# Designing a minibinder against a glutaredoxin domain-containing protein from Bacillota

Target sequence: MSFIMYGSELCEDTMGAKKLFEENKIEYVFKDITKELSNLKEFLAIRDTNSCYSKIREEHGIGMPCIVKEDGSITLEPKDVL

Starting binder sequence: GKKYILDVIIDGEKITLTFEDEEIMERAKDIYNGMEDPTLKPFLKEAFKNGLKEDFFNAVIEFQ

This is the structural model for those sequences.
């Protein structure tokens, strides 16, 4: 089972999550939202449609990395998929 | 509050950025105008270098 992680190699939190997953031999698909415009569009659509982002937007955060599980649910906590 | 609109073309696609701060919009505009036909990563990398990381994602971002 694998999941999708939206993030950016320019972001410390994303790089920390990549290290965590690789150290634990977790399979995932990485989508860099600062490298590909299509990935950025996908990420922003998730932000616009998921209630977990309401507080993040109020606090002027980004909500990166974003993890989409195989069942379609969203988590912003990398440890949730270990 | 007032809205400050910047239209850019990144990877050949028109993107409209709406900021709530005029100085932030002007800084993003200066970065964009300093580039010729930018692609996404170079534009965002320069914006991040100039302290605009959160400002970009907190802008209203619209695609044509």
């Amino acid at each position: 089972m694998s999941f999708i992680m939206y993030g950016s190699e320019l972001c410390e939190d994303t790089m920390g999550a990549k290290k965590l997953f690789e150290e634990n031999k977790i399979e995932y698909v990485f989508k860099d939202i600062t490298k590909e415009l299509s990935n950025l569009k996908e990420f922003l659509a998730i932000r616009d449609t998921n209630s977990c982002y309401s507080k993040i937007r109020e606090e002027h955060g980004i909500g990166m990395p974003c993890i989409v599980k195989e069942d379609g649910s969203i988590t912003l906590e990398p440890k949730d998929v270990l | 509050g007032k809205k400050y609109i910047l239209d850019v073309i990144i990877d050949g696609e028109k993107i409209t950025l709406t900021f709530e701060d005029e100085e932030i919009m002007e800084r993003a505009k200066d970065i964009y105008n300093g580039m010729e036909d930018p692609t996404l990563k170079p534009f965002l990398k320069e914006a991040f270098k100039n302290g605009l990381k959160e400002d970009f994602f907190n802008a209203v971002i619209e695609f044509q």

Every structure and every verdict on binding here comes from computation, and none from experiment.

## Trial 1: Lys53Phe

Lys53Phe, in the binder's third helix, gives a better predicted binder than the starting design. The lysine lies against target Ile62 alone. The phenylalanine keeps that contact and also reaches target Leu10, Thr34 and Met64. This patch is largely nonpolar, so it probably suits an aromatic ring better than a flexible, charged chain. The variant becomes the template, the best design so far and the one on which the next mutation is made.

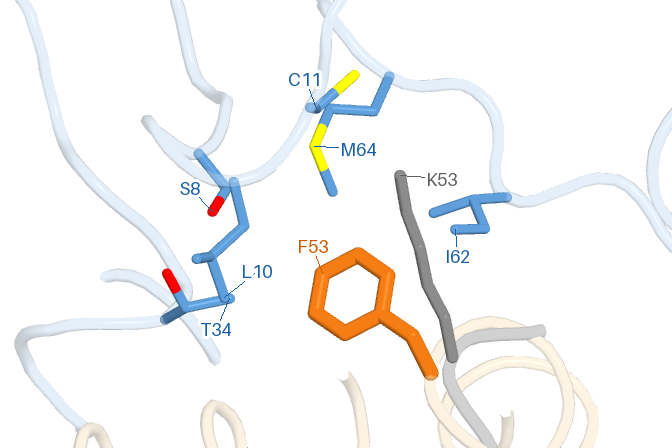
Lys53Phe, with the old side chain in gray, the new one in orange and target residues, including Leu10, Thr34, Ile62 and Met64, in blue. Here and below, any dashes link polar atoms that lie close in one sampled model; the text follows the consensus of the predictions, so the two can differ.

## Trial 2: Leu40Met and Glu54Asp

Together, Leu40Met in the second helix and Glu54Asp in the third are predicted to diminish binding sharply. Binder Leu40 sits against target Thr34, Glu36, Leu37 and Leu40, and methionine keeps all of these except Glu36. The shorter aspartate at position 54 still touches target Ile62. Such modest changes hardly explain so large a drop, and neither mutation can be singled out. The template stays as it is.

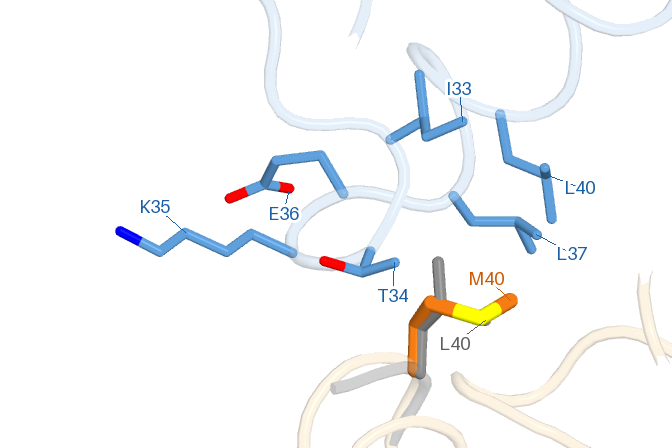
Leu40Met beside target residues Thr34, Glu36, Leu37 and Leu40.

## Trial 3: Phe53Tyr

With Phe53Tyr, the design is a much poorer predicted binder than the template. The tyrosine forms a hydrogen bond to target Ser8 and still meets Leu10, Thr34 and Ile62, but it loses Met64. Other packing goes too, including that of binder Phe48 on target Leu10 and binder Phe57 on target Leu40. Accommodating the hydroxyl may shift the ring and its neighbors, at a cost the new bond does not repay. Phe53 is kept.

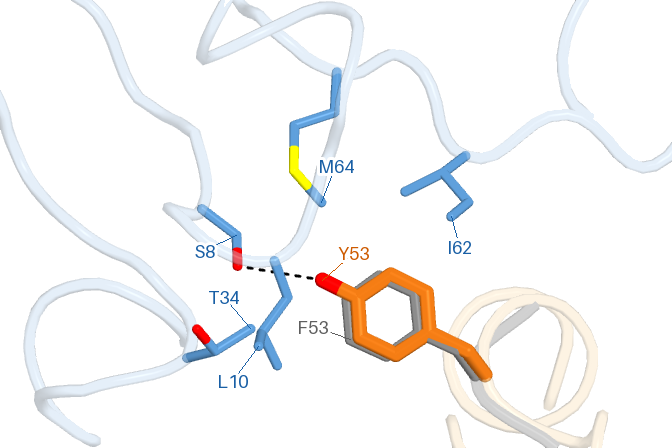
Phe53Tyr among target residues Ser8, Leu10, Thr34, Ile62 and Met64.

## Trial 4: Phe53Gly

Phe53Gly is predicted to diminish binding. With no side chain, position 53 only grazes target Ile62 and leaves the rest of its patch. Binder Lys41 gains a salt bridge to target Glu9, and binder Asn58 a hydrogen bond to target Arg47, but these apparently cannot replace the ring. Glycine also tends to weaken helices. It nevertheless costs less than tyrosine, which suggests that an ill-fitting group here can be worse than a gap. The template is unchanged.

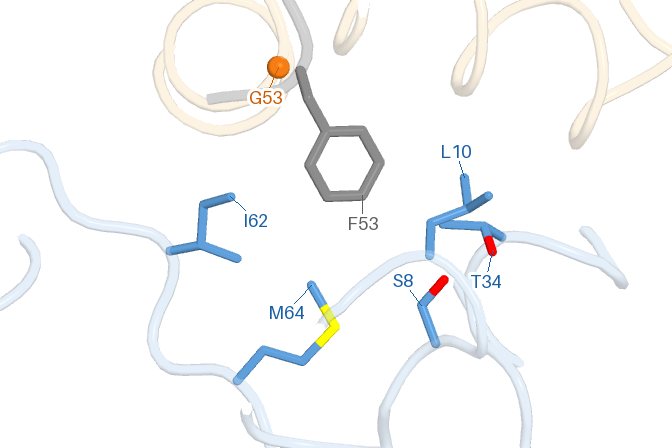
Phe53Gly with target residues Leu10, Thr34, Ile62 and Met64.

## Trial 5: Leu44Met and Phe48His

Leu44Met and Phe48His, a turn apart on the second helix, are jointly predicted to boost binding. Methionine rests on target Thr34, as leucine does. Histidine preserves the phenylalanine's contact with target Leu10 and adds a hydrogen bond to that residue's backbone. Elsewhere, binder Phe57 gains contact with target Thr34, while binder Lys41 loses its backbone hydrogen bond to the same threonine.

A ring that can both pack and hydrogen bond plausibly suits a loop with an available backbone group, but the credit belongs to the pair. Both mutations join Phe53 in the new template.

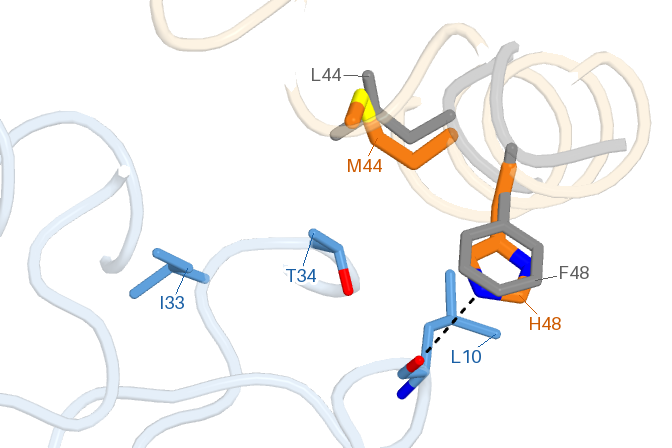
Leu44Met and Phe48His next to target residues Leu10, Ile33 and Thr34.

## Trial 6: Leu40Gln

Leu40Gln yields a poorer predicted binder. In the current template, binder Leu40 covers the target from Thr34 through Leu37 and also touches target Leu40. Glutamine keeps the first stretch and hydrogen bonds to the backbone of target Ile33, but it gives up target Leu40. Binder Phe57 also loses target Phe43. The polar amide seems an inadequate substitute for leucine's nonpolar tip, so the leucine stays.

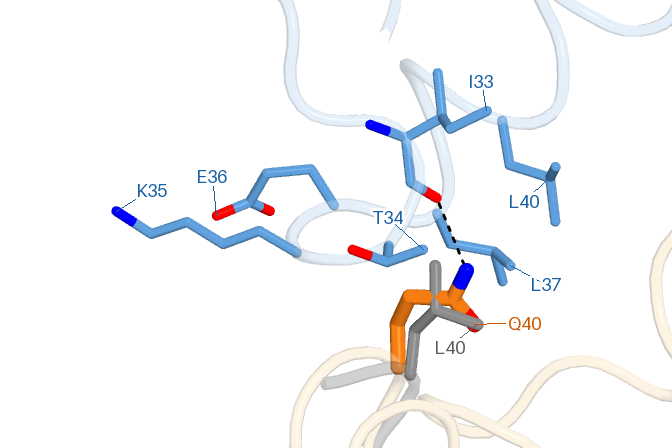
Leu40Gln against target residues Ile33 through Leu37 and Leu40.

## Trial 7: Lys41Gln and Phe57Arg

Combining Lys41Gln in the second helix with Phe57Arg in the third is predicted to diminish binding greatly. Glutamine stays against target Lys35 and removes a close pairing of positive charges, which in principle should help.

The larger change in contacts is at position 57. The phenylalanine nestles among target Ile33, Thr34, Leu40, Phe43, Ile62 and Met64, with a backbone hydrogen bond to Arg47. Arginine retains only Met64, and binder Phe53 and Phe56 lose contacts as well. Putting a charge in place of a ring in this hydrophobic pocket is the likely problem, although the pair does not isolate it. Neither mutation is carried forward.

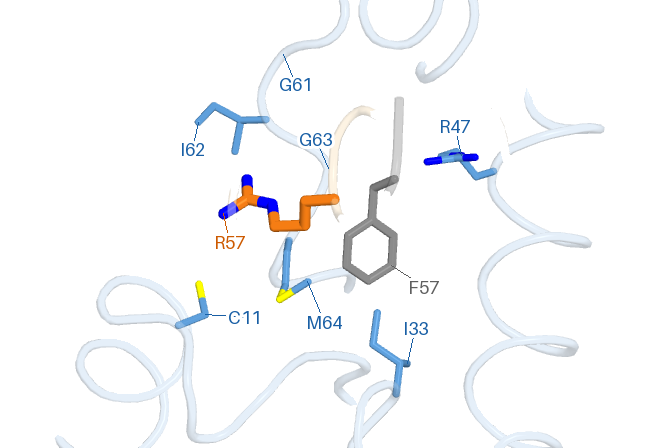
Phe57Arg near target residues Ile33, Arg47, Ile62 and Met64.

## Trial 8: Ile15Glu

Ile15Glu, on the second strand, makes a far poorer predicted binder. The isoleucine only brushes target Leu37, whereas glutamate forms a salt bridge with target Lys41. Some contacts appear elsewhere, but binder Phe56 loses target Leu40, and binder Phe57 loses both target Phe43 and its hydrogen bond to Arg47. Isoleucine favors strands and may support the binder's own packing, so the new salt bridge could come at the expense of the wider fit. The template keeps Ile15.

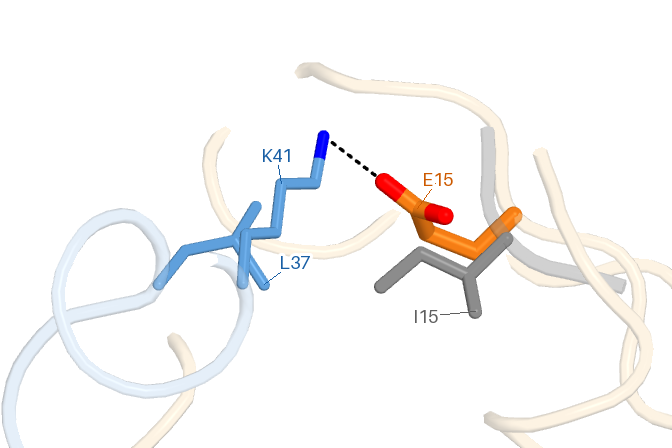
Ile15Glu with target residues Leu37 and Lys41.

## Trial 9: Ile15Asn and Phe56Gly

Predicted binding is greatly diminished by Ile15Asn together with Phe56Gly. In the template, Ile15 lies at the edge of target Leu37, and Phe56, in the third helix, presses against target Leu40. The variant has no reliable modelled placement on the target, so its contacts cannot be read. Removing hydrophobic side chains from a strand and a helix at once may undermine the fold as well as the interface. Both mutations are dropped.

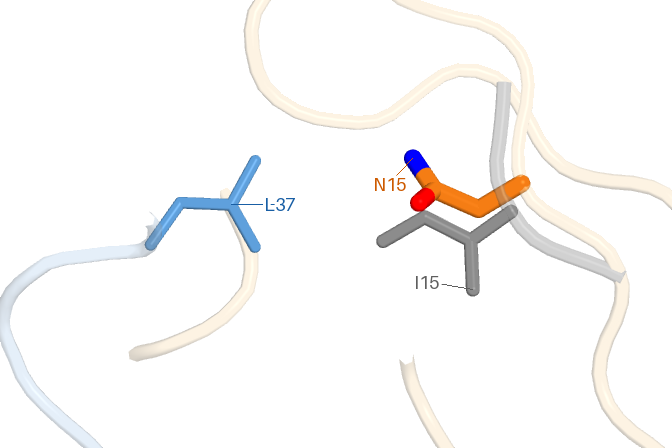
Ile15Asn near target Leu37, with the variant laid onto the template's pose.

## Trial 10: Phe53Tyr and Phe56Tyr

The variant carrying Phe53Tyr and Phe56Tyr is a much poorer predicted binder. Tyr53 again loses target Met64, this time with no hydrogen bond to Ser8. Tyr56 gives up target Leu40 and finds no lasting partner, and binder Phe57 loses target Phe43. Hydroxyls appear to fit badly along this nonpolar face. However, Phe53Tyr alone is very costly in trial 3, so the effect of Tyr56 remains uncertain. Both phenylalanines stay.

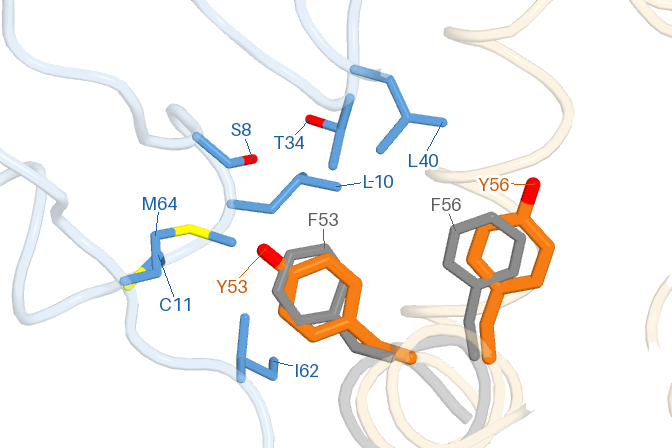
Phe53Tyr and Phe56Tyr with target residues including Leu10, Thr34, Leu40, Ile62 and Met64.

## Trial 11: Glu13Lys and Leu40Phe

Glu13Lys, on the second strand, and Leu40Phe together give a poorer predicted binder. Lysine still touches target Leu37, but reversing the charge removes the salt bridge to target Lys41. Phenylalanine at position 40 meets the same target residues as leucine, while binder Phe57 loses target Phe43 and binder Phe63 loses target Leu37. The missing salt bridge, the bulkier ring or both could be responsible. The template is retained.

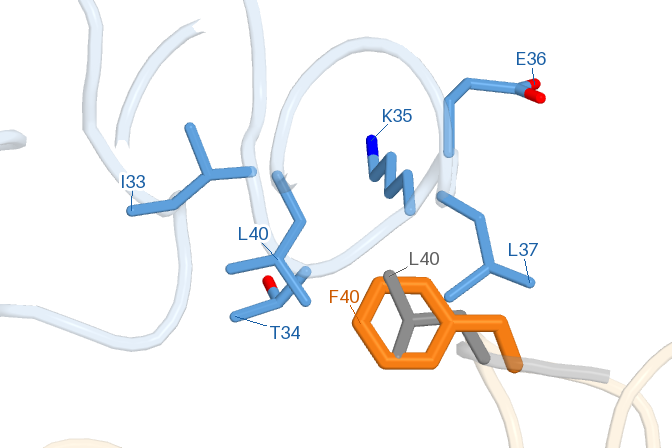
Leu40Phe alongside target residues Thr34 through Leu37 and Leu40.

## Trial 12: Glu13Met and Ala59Tyr

Pairing Glu13Met with Ala59Tyr is predicted to diminish binding severely. Methionine cannot supply the glutamate's salt bridge to target Lys41. Tyrosine places a large ring in the loop after the third helix, where alanine only skims target Arg47. Lost charge pairing and crowding are both possible causes, but the modelled complex is too uncertain to show either. Neither mutation is adopted.

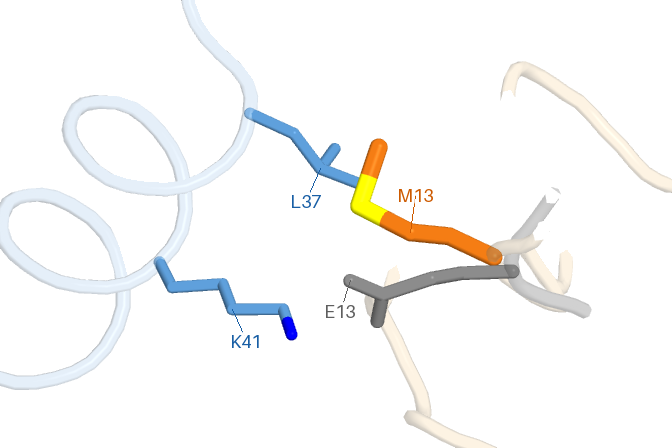
Glu13Met by target residues Leu37 and Lys41, with the variant superimposed on the template's pose.

## Trial 13: Ile10Phe

Ile10Phe, on the first strand, leaves predicted binding about the same. Both side chains make only glancing contact with target Leu37, though neighboring binder Ile15 now settles against it. The position seems too peripheral for a larger hydrophobic group to add much. With no clear gain, the template keeps Ile10.

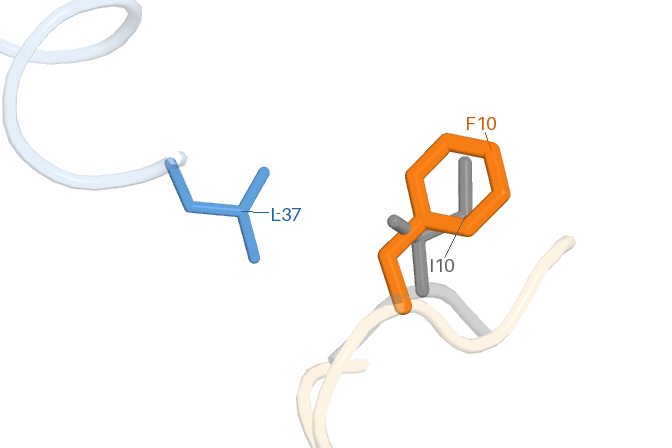
Ile10Phe near target Leu37.

## Trial 14: Asp11Tyr and Leu40Trp

A far poorer predicted binder results from Asp11Tyr with Leu40Trp. Asp11, in the loop between the first two strands, lies against target Leu37, whereas tyrosine holds no consistent contact. Tryptophan hydrogen bonds to the backbone of target Ile33 but loses Lys35 and Glu36. Binder Glu13, Phe56 and Phe57 also lose packing on target Leu37, Leu40 and Phe43, respectively. The large indole may wedge the surfaces apart, but the pair cannot establish that. The template stands.

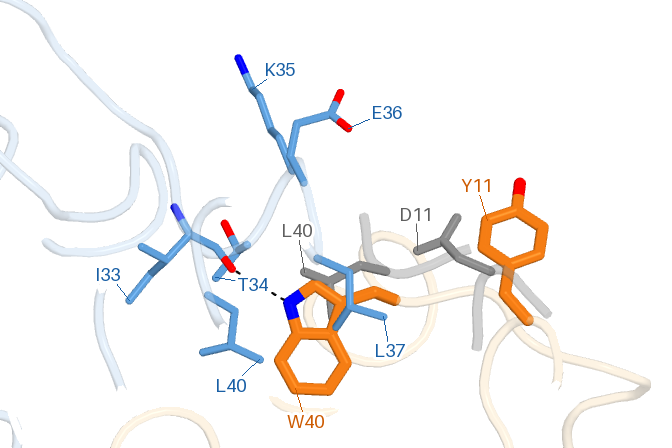
Leu40Trp and Asp11Tyr with target residues Ile33 through Leu37 and Leu40.

## Trial 15: Asp11Tyr

On its own, Asp11Tyr is predicted to diminish binding sharply. Position 11 again loses target Leu37, and binder Phe57 loses target Thr34. Binder Lys41 regains its backbone hydrogen bond to that threonine and binder Lys45 reaches target Leu10, so the contacts alone do not explain the size of the drop. Aspartate often stabilizes tight turns and may do so here.

This mutation could account for the result of trial 14, leaving the tryptophan's effect unresolved. Asp11 is kept.

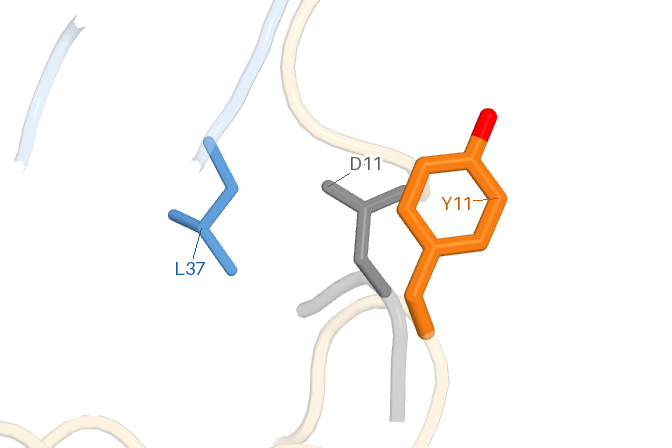
Asp11Tyr beside target Leu37.

## Trial 16: Ile10Tyr

Ile10Tyr produces a poorer predicted binder. Like the phenylalanine of trial 13, tyrosine scarcely reaches target Leu37, and binder Ile15 gains contact with it. The contacts therefore do not distinguish the two rings. Since phenylalanine is tolerated, the hydroxyl is a likelier cause than the ring, perhaps because it is awkward to accommodate within the binder. The template is unchanged.

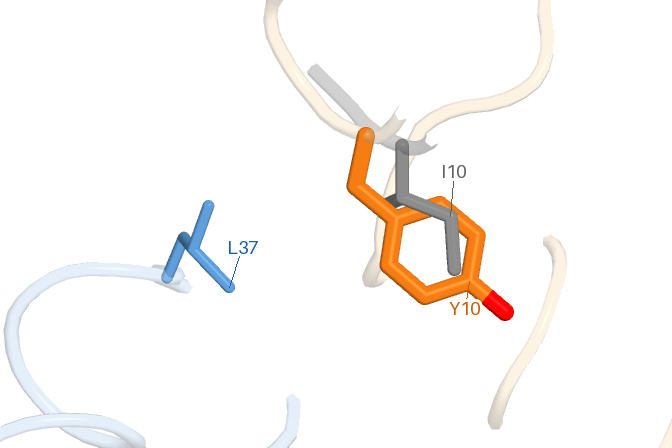
Ile10Tyr next to target Leu37.

## Trial 17: Phe57Ile

Phe57Ile is predicted to diminish binding. Isoleucine keeps only target Met64, losing Ile33, Thr34, Leu40, Phe43 and Ile62 along with the backbone hydrogen bond to Arg47. Binder Phe56 also parts from target Leu40. Nonpolar isoleucine retains no more of the pocket than arginine does in trial 7, which suggests that the site needs the reach and flat shape of the ring as well as hydrophobicity. Phe57 stays.

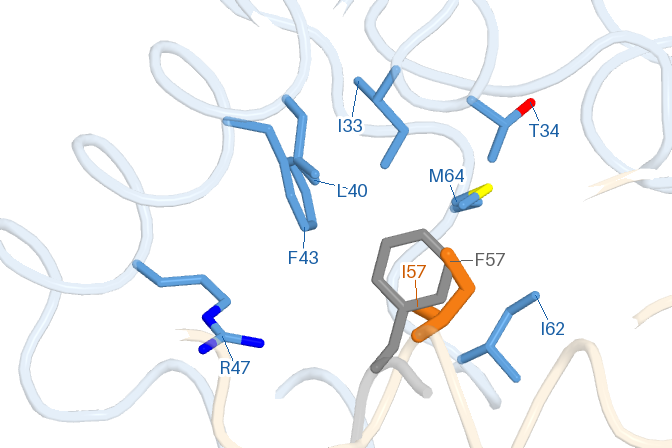
Phe57Ile among target residues Ile33, Thr34, Leu40, Phe43, Arg47, Ile62 and Met64.

## The resulting design

The best design overall is the template from trial 5, carrying Leu44Met, Phe48His and Lys53Phe. It is a far better predicted binder than the starting design, and its interface is modelled with confidence.

Final binder sequence: GKKYILDVIIDGEKITLTFEDEEIMERAKDIYNGMEDPTLKPFMKEAHKNGLFEDFFNAVIEFQ

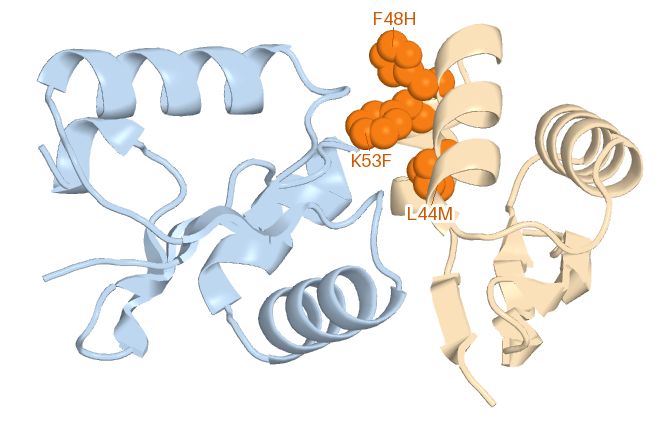
The whole final complex, with the target in pale blue, the binder in pale orange and the side chains that differ from the start as orange spheres.

## What this target wants from a binder

The predictions favor closely fitted nonpolar side chains on the binder's third helix. Phe57 fills the pocket around target Ile33, Leu40, Phe43, Ile62 and Met64, and Phe53 extends the coverage to target Leu10 and Thr34. Phe56 rests on target Leu40, although it is never varied alone.

On the second helix, the predictions favor leucine at position 40, spanning target Thr34 to Leu40, and the combination of Met44 and His48, with the histidine bonded to the backbone of target Leu10. Around target Leu37, they favor keeping binder Asp11, a hydrophobic residue at 15, and isoleucine or phenylalanine at 10. An acid at 13, paired with target Lys41, also appears useful, though it is only replaced alongside other mutations. Binder Ile61 and Phe63 add packing on the target helix that carries Leu44, but go untested.

The predictions disfavor tyrosine at binder positions 10, 11 and 53, and smaller side chains in place of the rings at 53 and 57. They also argue against buying a polar contact with nonpolar packing: Tyr53, Gln40 and Glu15 can each form a new hydrogen bond or salt bridge, yet each gives a poorer predicted binder.